# Tuning an antibody Fv against a DUF7574 domain-containing protein

The target was a DUF7574 domain-containing protein from unclassified Caudoviricetes: MALVTKFNYETMTNEAVPGTEDFIAVHDFYGGGYDWSSFHAYYSPSARRFFWYTDSGCSCYGPMESVDSIGDFEVGSREDLIRAWNAWAVVTRDYDVTLDEKISGALEIRRFKEAA

The starting Fv, numbered sequentially along each chain, was: VH: DVQLQESGPSLVKPSQTLSLTCSVTGDSITSGFWSWIRKFPGNRLEYMGFVLTKGKAVYNPSLKSRISITRDTSKNQYYLDLNSVTTEDTATYYCANHNGDYWGQGTLVTVSA VL: DIVLTQSPATLSVTPGNSVSLSCRASQSVDTKLHWYQQKSHESPRLLIKYANQLQSGIPSRFSGSGSGTDFTLSINSVETEDFGMYFCQQVMKKNITFGGGTKLEIK

Predicted structure:
Amino acid sequence: MALVTKFNYETMTNEAVPGTEDFIAVHDFYGGGYDWSSFHAYYSPSARRFFWYTDSGCSCYGPMESVDSIGDFEVGSREDLIRAWNAWAVVTRDYDVTLDEKISGALEIRRFKEAA
Amino acid sequence: DVQLQESGPSLVKPSQTLSLTCSVTGDSITSGFWSWIRKFPGNRLEYMGFVLTKGKAVYNPSLKSRISITRDTSKNQYYLDLNSVTTEDTATYYCANHNGDYWGQGTLVTVSA
Amino acid sequence: DIVLTQSPATLSVTPGNSVSLSCRASQSVDTKLHWYQQKSHESPRLLIKYANQLQSGIPSRFSGSGSGTDFTLSINSVETEDFGMYFCQQVMKKNITFGGGTKLEIK
């Protein structure tokens, strides 16, 4: 099953966003209650790069529903992703991301194994 | 016009997994967030978790090691699995949409030897 | 976790009188607090969203107020159908929590 999808109204099905078919989940974070912020990170074995996307919304709309293409993602190294996560966690404020969650997220990214 | 209905066993033995189904009619489960809430004896409510529009779940941290919320979009159903239950998990279990507008009627699950 | 403390635990009232139910949060939830009613053998019924937004179909004798940590549900001229449990719920953090409830009963 593709991890990154967009709904196709002609087929009434979810289809993989082109270029993201080989994405492996690295870190997937939801903060807040009904009003939310999210951080989504993946690894592409074929590109040997990390991709990430941040989102926010209310309960009328889900995370990543606006993703149309791989170009919507930020891309970089593991260290670029760790910096992005840490910066986002700080900017997203205390009520959506706790200090413990920030530390845990960075550890999860650092411990991710780039296996095949 | 949205209706939710819980189903599953009313009696579960300690250490087993409690598994419940919520059947949703009148709306697609892919268009919203869907929740499990339980009410203990003594009228205490606990929000257990919810599933997002694309199937990722968000859990109450106190339950995170034991809880799983999943769904089957082809059946328009979502599920609760609670592992390693004890008598303290005896409660009325409700499914509801995340916003709290629609609730199932609730199902009492008793955990007893 | 954000703890919601409801008081009083039980409130006895004669129909026709007005009452106020208190909900206090252990930290600010801004206006992200909802109120539910639950009568015996029924599911919870959403009364108010976001501190003061009365839901469709809920009688106008119900109102909500407050922000931050202190919130109030008011019932003007209580009717016999209003007796039951009332719960507050914070929706600010993903570990959504409920208050312990206030039982509204006939005096």
């Amino acid at each position: 099953m593709a991890l990154v999808t967009k709904f196709n109204y002609e087929t009434m099905t979810n289809e993989a966003v082109p270029g993201t078919e080989d994405f492996i989940a690295v870190h997937d974070f939801y903060g807040g209650g009904y009003d939310w912020s999210s951080f989504h990170a993946y690894y592409s074995p074929s590109a040997r790069r990390f991709f990430w996307y941040t989102d926010s919304g209310c309960s009328c709309y889900g995370p990543m529903e606006s993703v149309d293409s791989i170009g919507d993602f930020e891309v970089g190294s593991r260290e670029d992703l760790i910096r992005a996560w840490n910066a986002w966690a700080v900017v997203t404020r205390d009520y959506d991301v706790t200090l413990d969650e920030k530390i845990s997220g960075a550890l999860e990214i650092r411990r991710f194994k780039e296996a095949a | 016009d949205v209706q939710l209905q819980e189903s599953g066993p009313s009696l579960v033995k300690p250490s087993q997994t409690l598994s419940l189904t919520c059947s949703v009619t009148g709306d697609s489960i892919t268009s919203g967030f869907w929740s499990w809430i339980r009410k203990f004896p003594g009228n205490r409510l606990e929000y257990m978790g919810f599933v997002l529009t694309k199937g990722k779940a968000v859990y109450n941290p106190s339950l995170k090691s034991r809880i799983s919320i999943t769904r089957d979009t082809s059946k328009n159903q979502y599920y609760l699995d609670l592992n390693s239950v004890t008598t303290e998990d005896t409660a009325t279990y409700y499914c509801a949409n995340h916003n709290g507008d629609y609730w199932g009627q609730g199902t009492l699950v008793t955990v007893s030897a | 976790d954000i703890v919601l403390t409801q008081s009083p635990a039980t409130l006895s009232v004669t129909p026709g009188n007005s009452v106020s139910l208190s909900c206090r949060a252990s930290q600010s939830v801004d206006t992200k607090l909802h109120w539910y009613q639950q009568k015996s053998h029924e599911s919870p019924r959403l009364l108010i969203k976001y501190a003061n937004q009365l839901q469709s179909g809920i009688p106008s004798r119900f109102s909500g107020s407050g922000s931050g940590t202190d919130f109030t549900l008011s019932i003007n001229s209580v009717e016999t159908e209003d007796f039951g449990m009332y719960f507050c719920q914070q929706v600010m953090k993903k570990n959504i929590t409920f208050g312990g409830g206030t039982k509204l009963e006939i005096k």

All structures here were predicted, and the binding outcomes were computed from them rather than measured.

## CDR-L3 and the heavy-chain loops

The sequence containing heavy-chain K56R and light-chain K94L was predicted to bind far more loosely than its parent, the starting design. K56 had rested against target D28, while K94 had hydrogen-bonded to the backbone of target Y30 and G32 and formed a salt bridge with target E101. Leucine cannot form that bridge, a possible cause, although the variant gave no reliable complex to inspect.

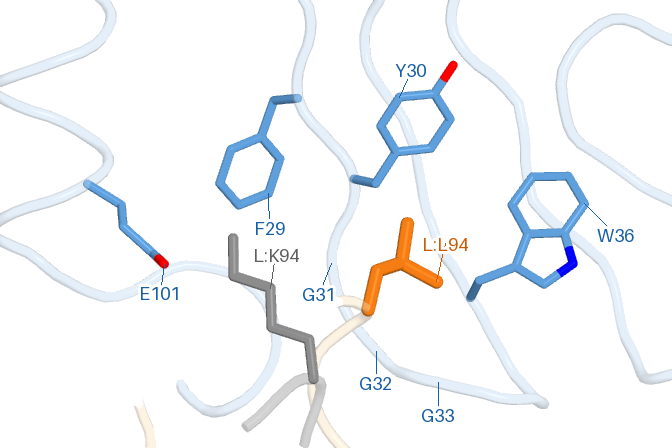
Light-chain K94L, with the old side chain in gray, the new one in orange and target residues, including Y30, G32 and E101, in blue. In every panel, a dashed line is a polar contact in that particular model; only those that persist from model to model count as bonds in the text.

Predicted affinity following heavy-chain F50L and light-chain K94N turned out much lower. The model could not place this variant with confidence. Leucine removed an aromatic ring that had lain against target Y30, and asparagine, though polar, offered target E101 no positive charge.

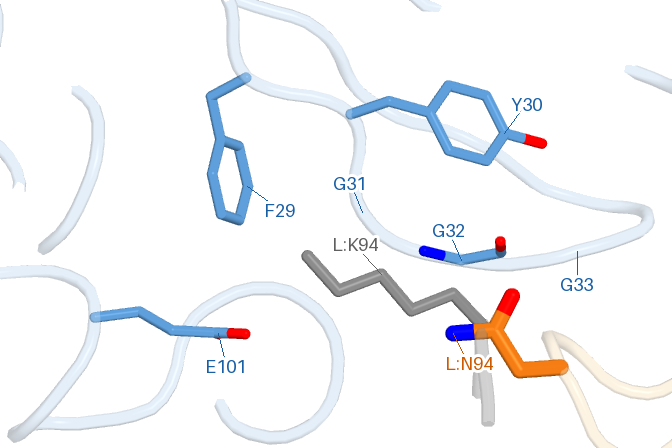
Light-chain K94N beside target Y30, G32 and E101.

The computed outcome of light-chain V91M/M92N/K94G for target engagement was a large loss. V91 and M92 had paired their backbones with those of target Y34 and G33, respectively. No dependable pose emerged, but glycine at 94 would both forfeit the salt bridge and make the loop more flexible.

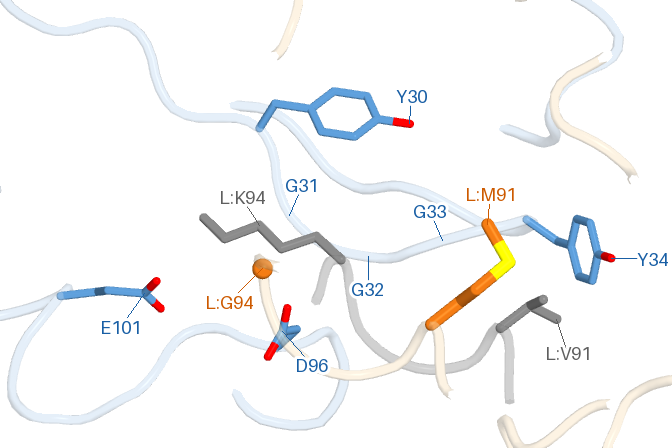
Light-chain V91M/K94G near target G33, Y34 and E101.

Our model estimated that heavy-chain F33V/T53R/N99R greatly diminished binding, and it found no convincing complex. F33 had nestled against target W36, S59, Y61 and G62, while T53 and N99 had hydrogen-bonded to target E65 and S59, respectively. Valine may have been too small for its site, or the arginines too long for theirs.

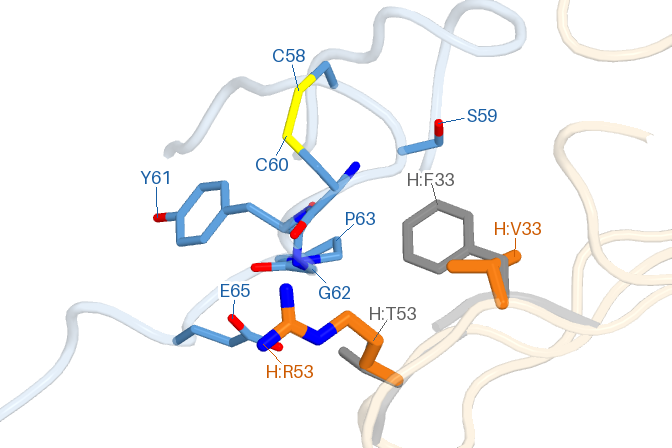
Heavy-chain F33V/T53R laid onto the parent's pose, near target S59, Y61, G62 and E65.

In the light-chain V91P/M92N/K94R variant, predicted recognition of the target improved, and this became the parent. P91 lay against target G33 and Y34 without valine's backbone bond. N92 traded a backbone bond with target G33 for hydrogen bonds with target Y95. R94 kept the salt bridge to target E101 and reached the backbone of target Y95 and D96, while light-chain K93 took over the bond to target G32.

Arginine can spread hydrogen bonds widely while retaining charge, which plausibly suited this site. M92N had also appeared in a much weaker variant, so any benefit from it seemed to depend on its neighbours.

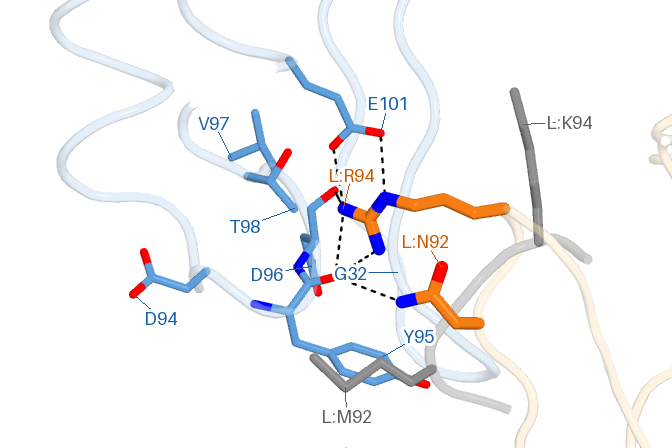
Light-chain M92N/K94R near target Y95, D96 and E101, with the old binder laid onto the new pose.

## CDR-H2 and the CDR1 loops

With heavy-chain K54F and light-chain K32S, modelled affinity decreased sharply relative to the parent. K54 had hydrogen-bonded to the backbone of target T5 and M64, which a phenylalanine side chain cannot do. K32 had touched target Y95 while sitting near the like charge of target R93. Any relief of that repulsion was apparently outweighed, but no trustworthy pose showed how.

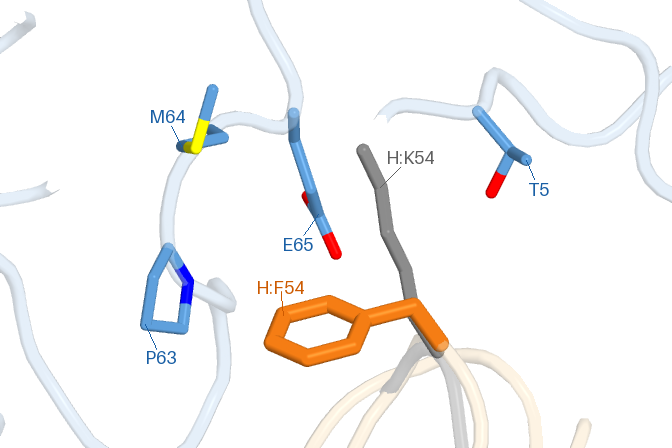
Heavy-chain K54F laid onto the parent's pose, near target T5, M64 and E65.

The sequence containing heavy-chain G32N/T53A/K54Q was predicted to bind much more loosely, and its placement was uncertain. G32 had only grazed target S59, whereas T53 had touched target Y61 and G62 and hydrogen-bonded to target E65. Removing both a hydroxyl and a positive charge beside that glutamate may have been costly.

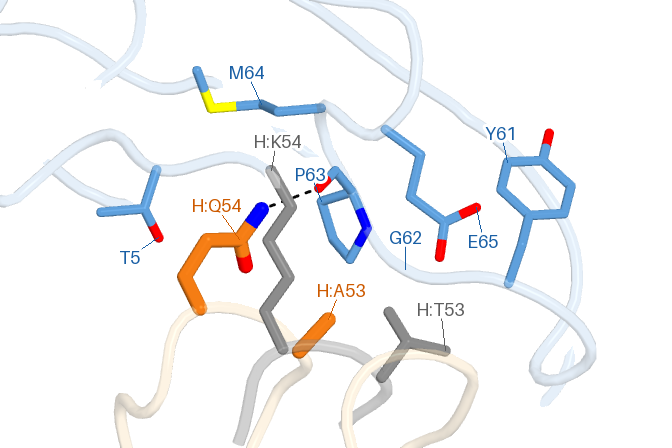
Heavy-chain T53A/K54Q near target T5, G62 and E65.

## Around target Y34 and Y30

Computed affinity following light-chain Y50H/Q89N turned out far lower. Both residues had held target Y34, Y50 by packing and Q89 by a hydrogen bond. The smaller replacements may have fallen short of it, though there was no reliable structure to confirm this.

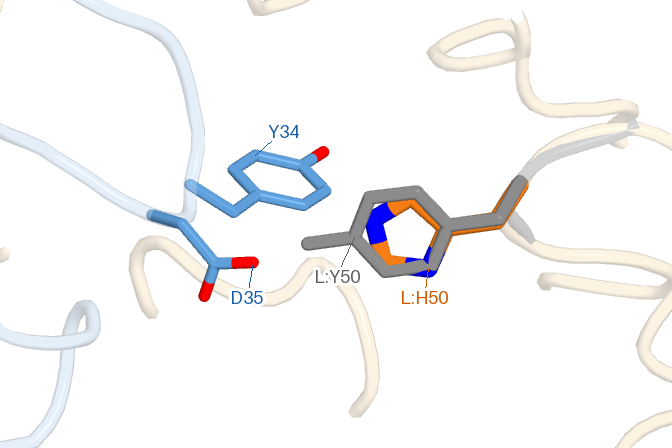
Light-chain Y50H laid onto the parent's pose, beside target Y34 and D35.

The predicted outcome of light-chain P91F/N92D/K93Y was a large loss of engagement, with no settled pose. P91 and K93 had fitted closely along the glycine-rich target stretch from Y30 to Y34, and N92 had bonded to target Y95. Aromatic rings could have crowded that stretch, and aspartate lacks asparagine's side-chain hydrogen-bond donor.

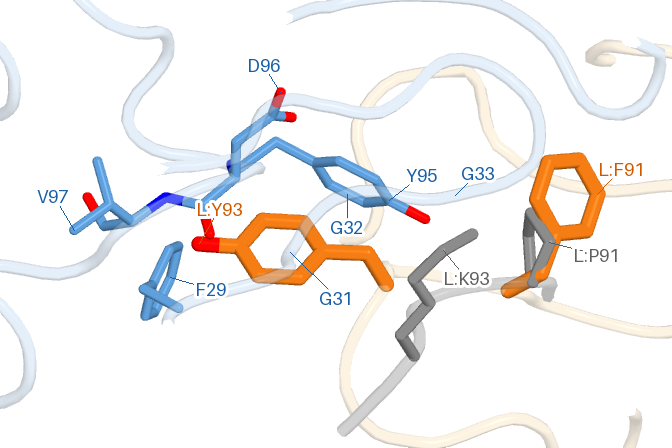
Light-chain P91F/K93Y laid onto the parent's pose, near target G32, G33 and Y95.

Our model estimated that heavy-chain F33L/V58F diminished binding. L33 touched target Y30 instead of the W36, S59, Y61 and G62 patch that phenylalanine had covered. F58 met target Y30 as valine had. Hydrogen bonds from heavy-chain K54 to target M64 and heavy-chain N99 to target Y34 also disappeared. The vacated patch seemed the likeliest cause.

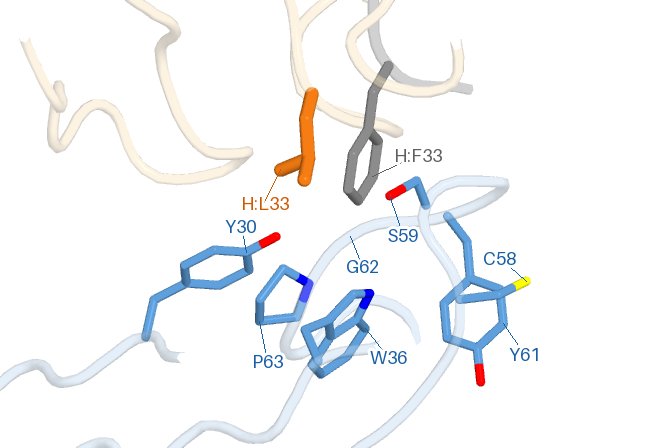
Heavy-chain F33L among target Y30, W36, S59 and Y61.

## The heavy-chain loops and the light-chain rim

In the heavy-chain G32Y/T53R/N99L variant, predicted recognition was far poorer than in the parent, and no credible complex formed. Leucine could not reproduce N99's side-chain bond to target S59, and arginine replaced the compact T53 beside target E65. Tyrosine also added bulk where glycine had skimmed target S59. Any of these could have disturbed the fit.

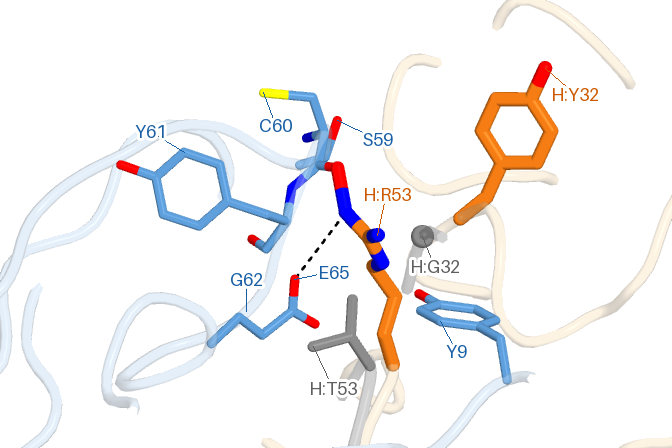
Heavy-chain G32Y/T53R near target S59, Y61 and E65.

With light-chain D30S/K93A, modelled affinity increased, and both mutations were carried forward. D30 had only brushed target Y95, and S30 made no lasting contact. A93 gave up contacts with target G31 and G33 but still touched target Y30 and kept the backbone bond to target G32, suggesting that lysine's long side chain was dispensable. Elsewhere, heavy-chain L52 regained contact with target P63, heavy-chain H98 hydrogen-bonded to target S59, and light-chain Y50 to target D35. The trimmed loops perhaps let the whole Fv settle better.

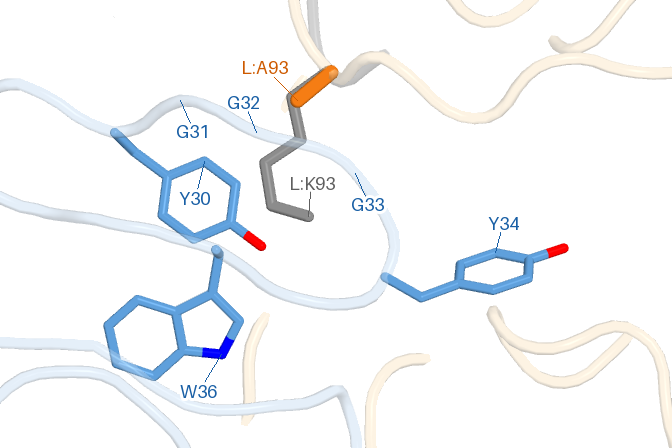
Light-chain K93A beside target Y30, G31, G32 and G33.

The sequence containing heavy-chain L52I/T53D and light-chain H34V was predicted to bind far more loosely. L52 had lain against target Y30 and P63, T53 had bonded to target E65, and H34 had flanked target Y34. Without a dependable pose the cause remained open, but aspartate would be expected to repel E65.

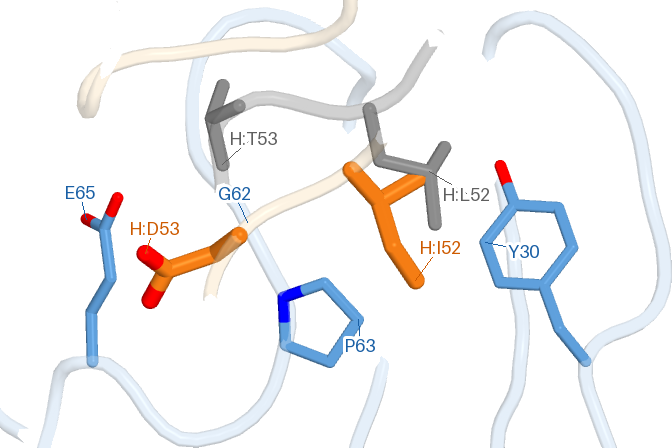
Heavy-chain L52I/T53D near target Y30, P63 and E65.

## CDR-L3 and its surroundings

Predicted affinity following light-chain K32V/P91V/N92K turned out much lower, with no well-defined complex. K32 and N92 had both contacted target Y95, and P91 had touched target G33 and Y34. Valine at 91 had been tolerated in the starting design, which hinted that the changes around Y95 mattered more.

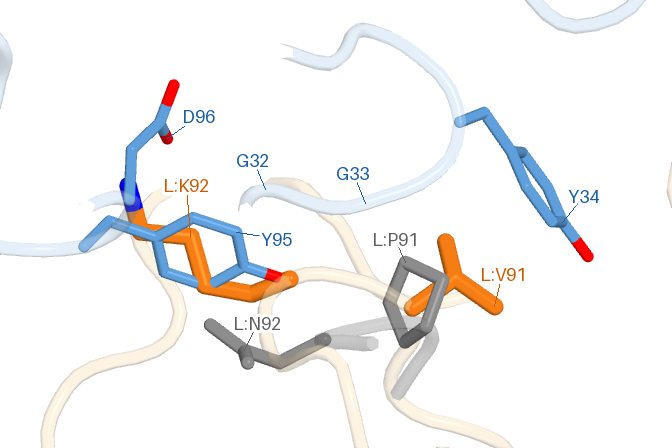
Light-chain P91V/N92K laid onto the parent's pose, near target G33, Y34 and Y95.

The computed outcome of heavy-chain F50W and light-chain P91A was a loss of engagement. W50 kept the contact with target Y30, and A91 gained backbone bonds with target G33 and Y34. However, light-chain Y50 stopped packing against Y34, and light-chain N92 switched its backbone bond from target Y95 to G33. With both gains and losses, the contacts did not clearly explain the result.

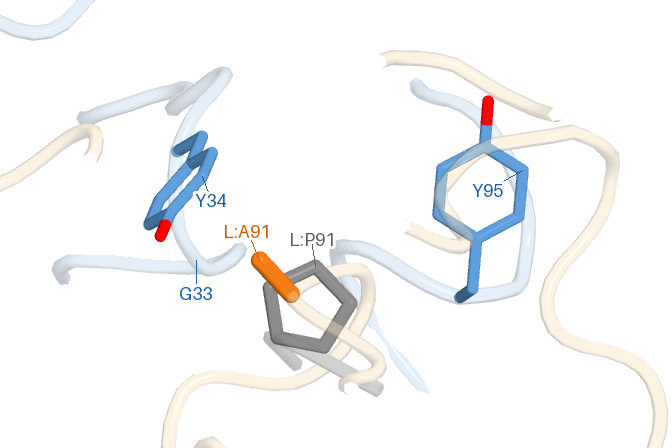
Light-chain P91A beside target G33, Y34 and Y95.

Our model estimated that heavy-chain L52D and light-chain R94G greatly diminished binding. The Fv adopted a different pose, in which D52 left target Y30 and P63 and scarcely reached target I70. G94 held no stable contact where arginine had bonded to target D96 and E101. Placing a charge on a hydrophobic patch while deleting a salt bridge probably undermined the original arrangement.

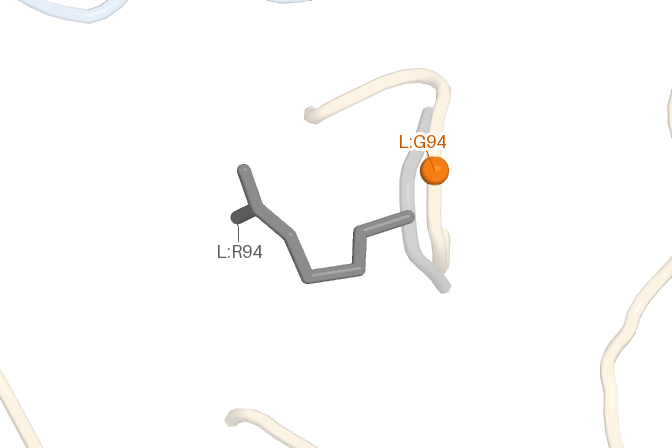
Light-chain R94G, with the old binder laid onto the new pose and no target residue near enough to draw.

## Around target S59, E65 and Y95

In the variant with heavy-chain N99R and light-chain N92D, predicted recognition was far poorer than in the parent. N99 had hydrogen-bonded to target Y34 and S59, and N92 to target Y95. The model found no firm pose, but these sites may prefer small neutral amides to charged groups.

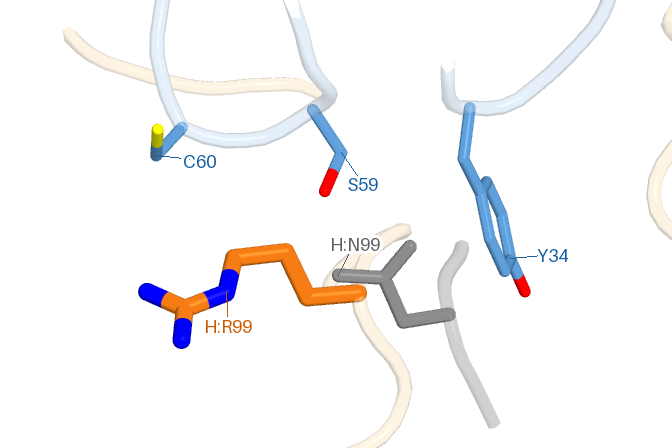
Heavy-chain N99R near target Y34, S59 and C60.

With heavy-chain K54L and light-chain K32D, modelled affinity increased, and the variant became the parent. L54 lost lysine's bond to target T5 but stayed against target E65 and bonded through its backbone to target N14. Heavy-chain T73 gained contact with target F7. D32 added a hydrogen bond to target Y95 and removed the like charge near target R93.

Serine and valine at light-chain 32 had also removed that charge, in much weaker variants. Aspartate's own chemistry or the accompanying mutations may therefore have made the difference.

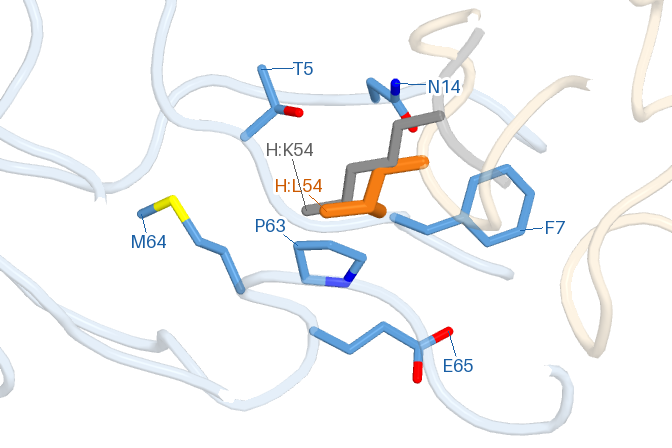
Heavy-chain K54L near target T5, F7, N14 and E65.

## The whole interface

The best design combined heavy-chain K54L with light-chain D30S/K32D/V91P/M92N/K93A/K94R and was predicted to bind far better than the starting design.

Its sequence was: VH: DVQLQESGPSLVKPSQTLSLTCSVTGDSITSGFWSWIRKFPGNRLEYMGFVLTLGKAVYNPSLKSRISITRDTSKNQYYLDLNSVTTEDTATYYCANHNGDYWGQGTLVTVSA VL: DIVLTQSPATLSVTPGNSVSLSCRASQSVSTDLHWYQQKSHESPRLLIKYANQLQSGIPSRFSGSGSGTDFTLSINSVETEDFGMYFCQQPNARNITFGGGTKLEIK

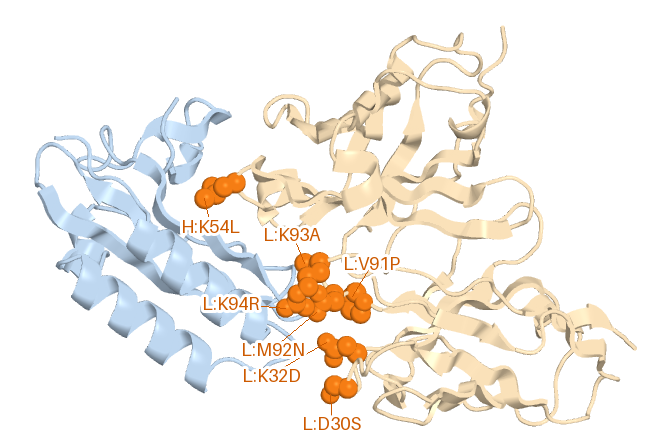
The final complex, with the target in pale blue, the binder in pale orange and side chains that differ from the start as orange spheres.

Every variant changed several residues, so preferences at single positions remain inferences. On the light chain, the predictions favored enclosing target Y34 with H34, Y50, Q89 and a compact P91. They favored hydrogen-bonding partners for target Y95, namely aspartate at 32 and asparagine at 92. Alanine sufficed at 93, where the backbone made the bond, while 94 called for a long, positive side chain reaching target E101.

On the heavy chain, the predictions favored aromatic F33 against target W36, S59, Y61 and G62, and hydrophobic F50, L52 and V58 around target Y30. Small, polar T53 suited target E65, with leucine accepted beside it at 54. Polar H98 and N99 served target S59 and Y34.

The predictions argued against an uncharged residue at light-chain 94, bulky rings at light-chain 91 and 93, and smaller side chains at heavy-chain 33 or light-chain 34, 50 and 89. They also disfavored charges at light-chain 92 and heavy-chain 52, 53 and 99.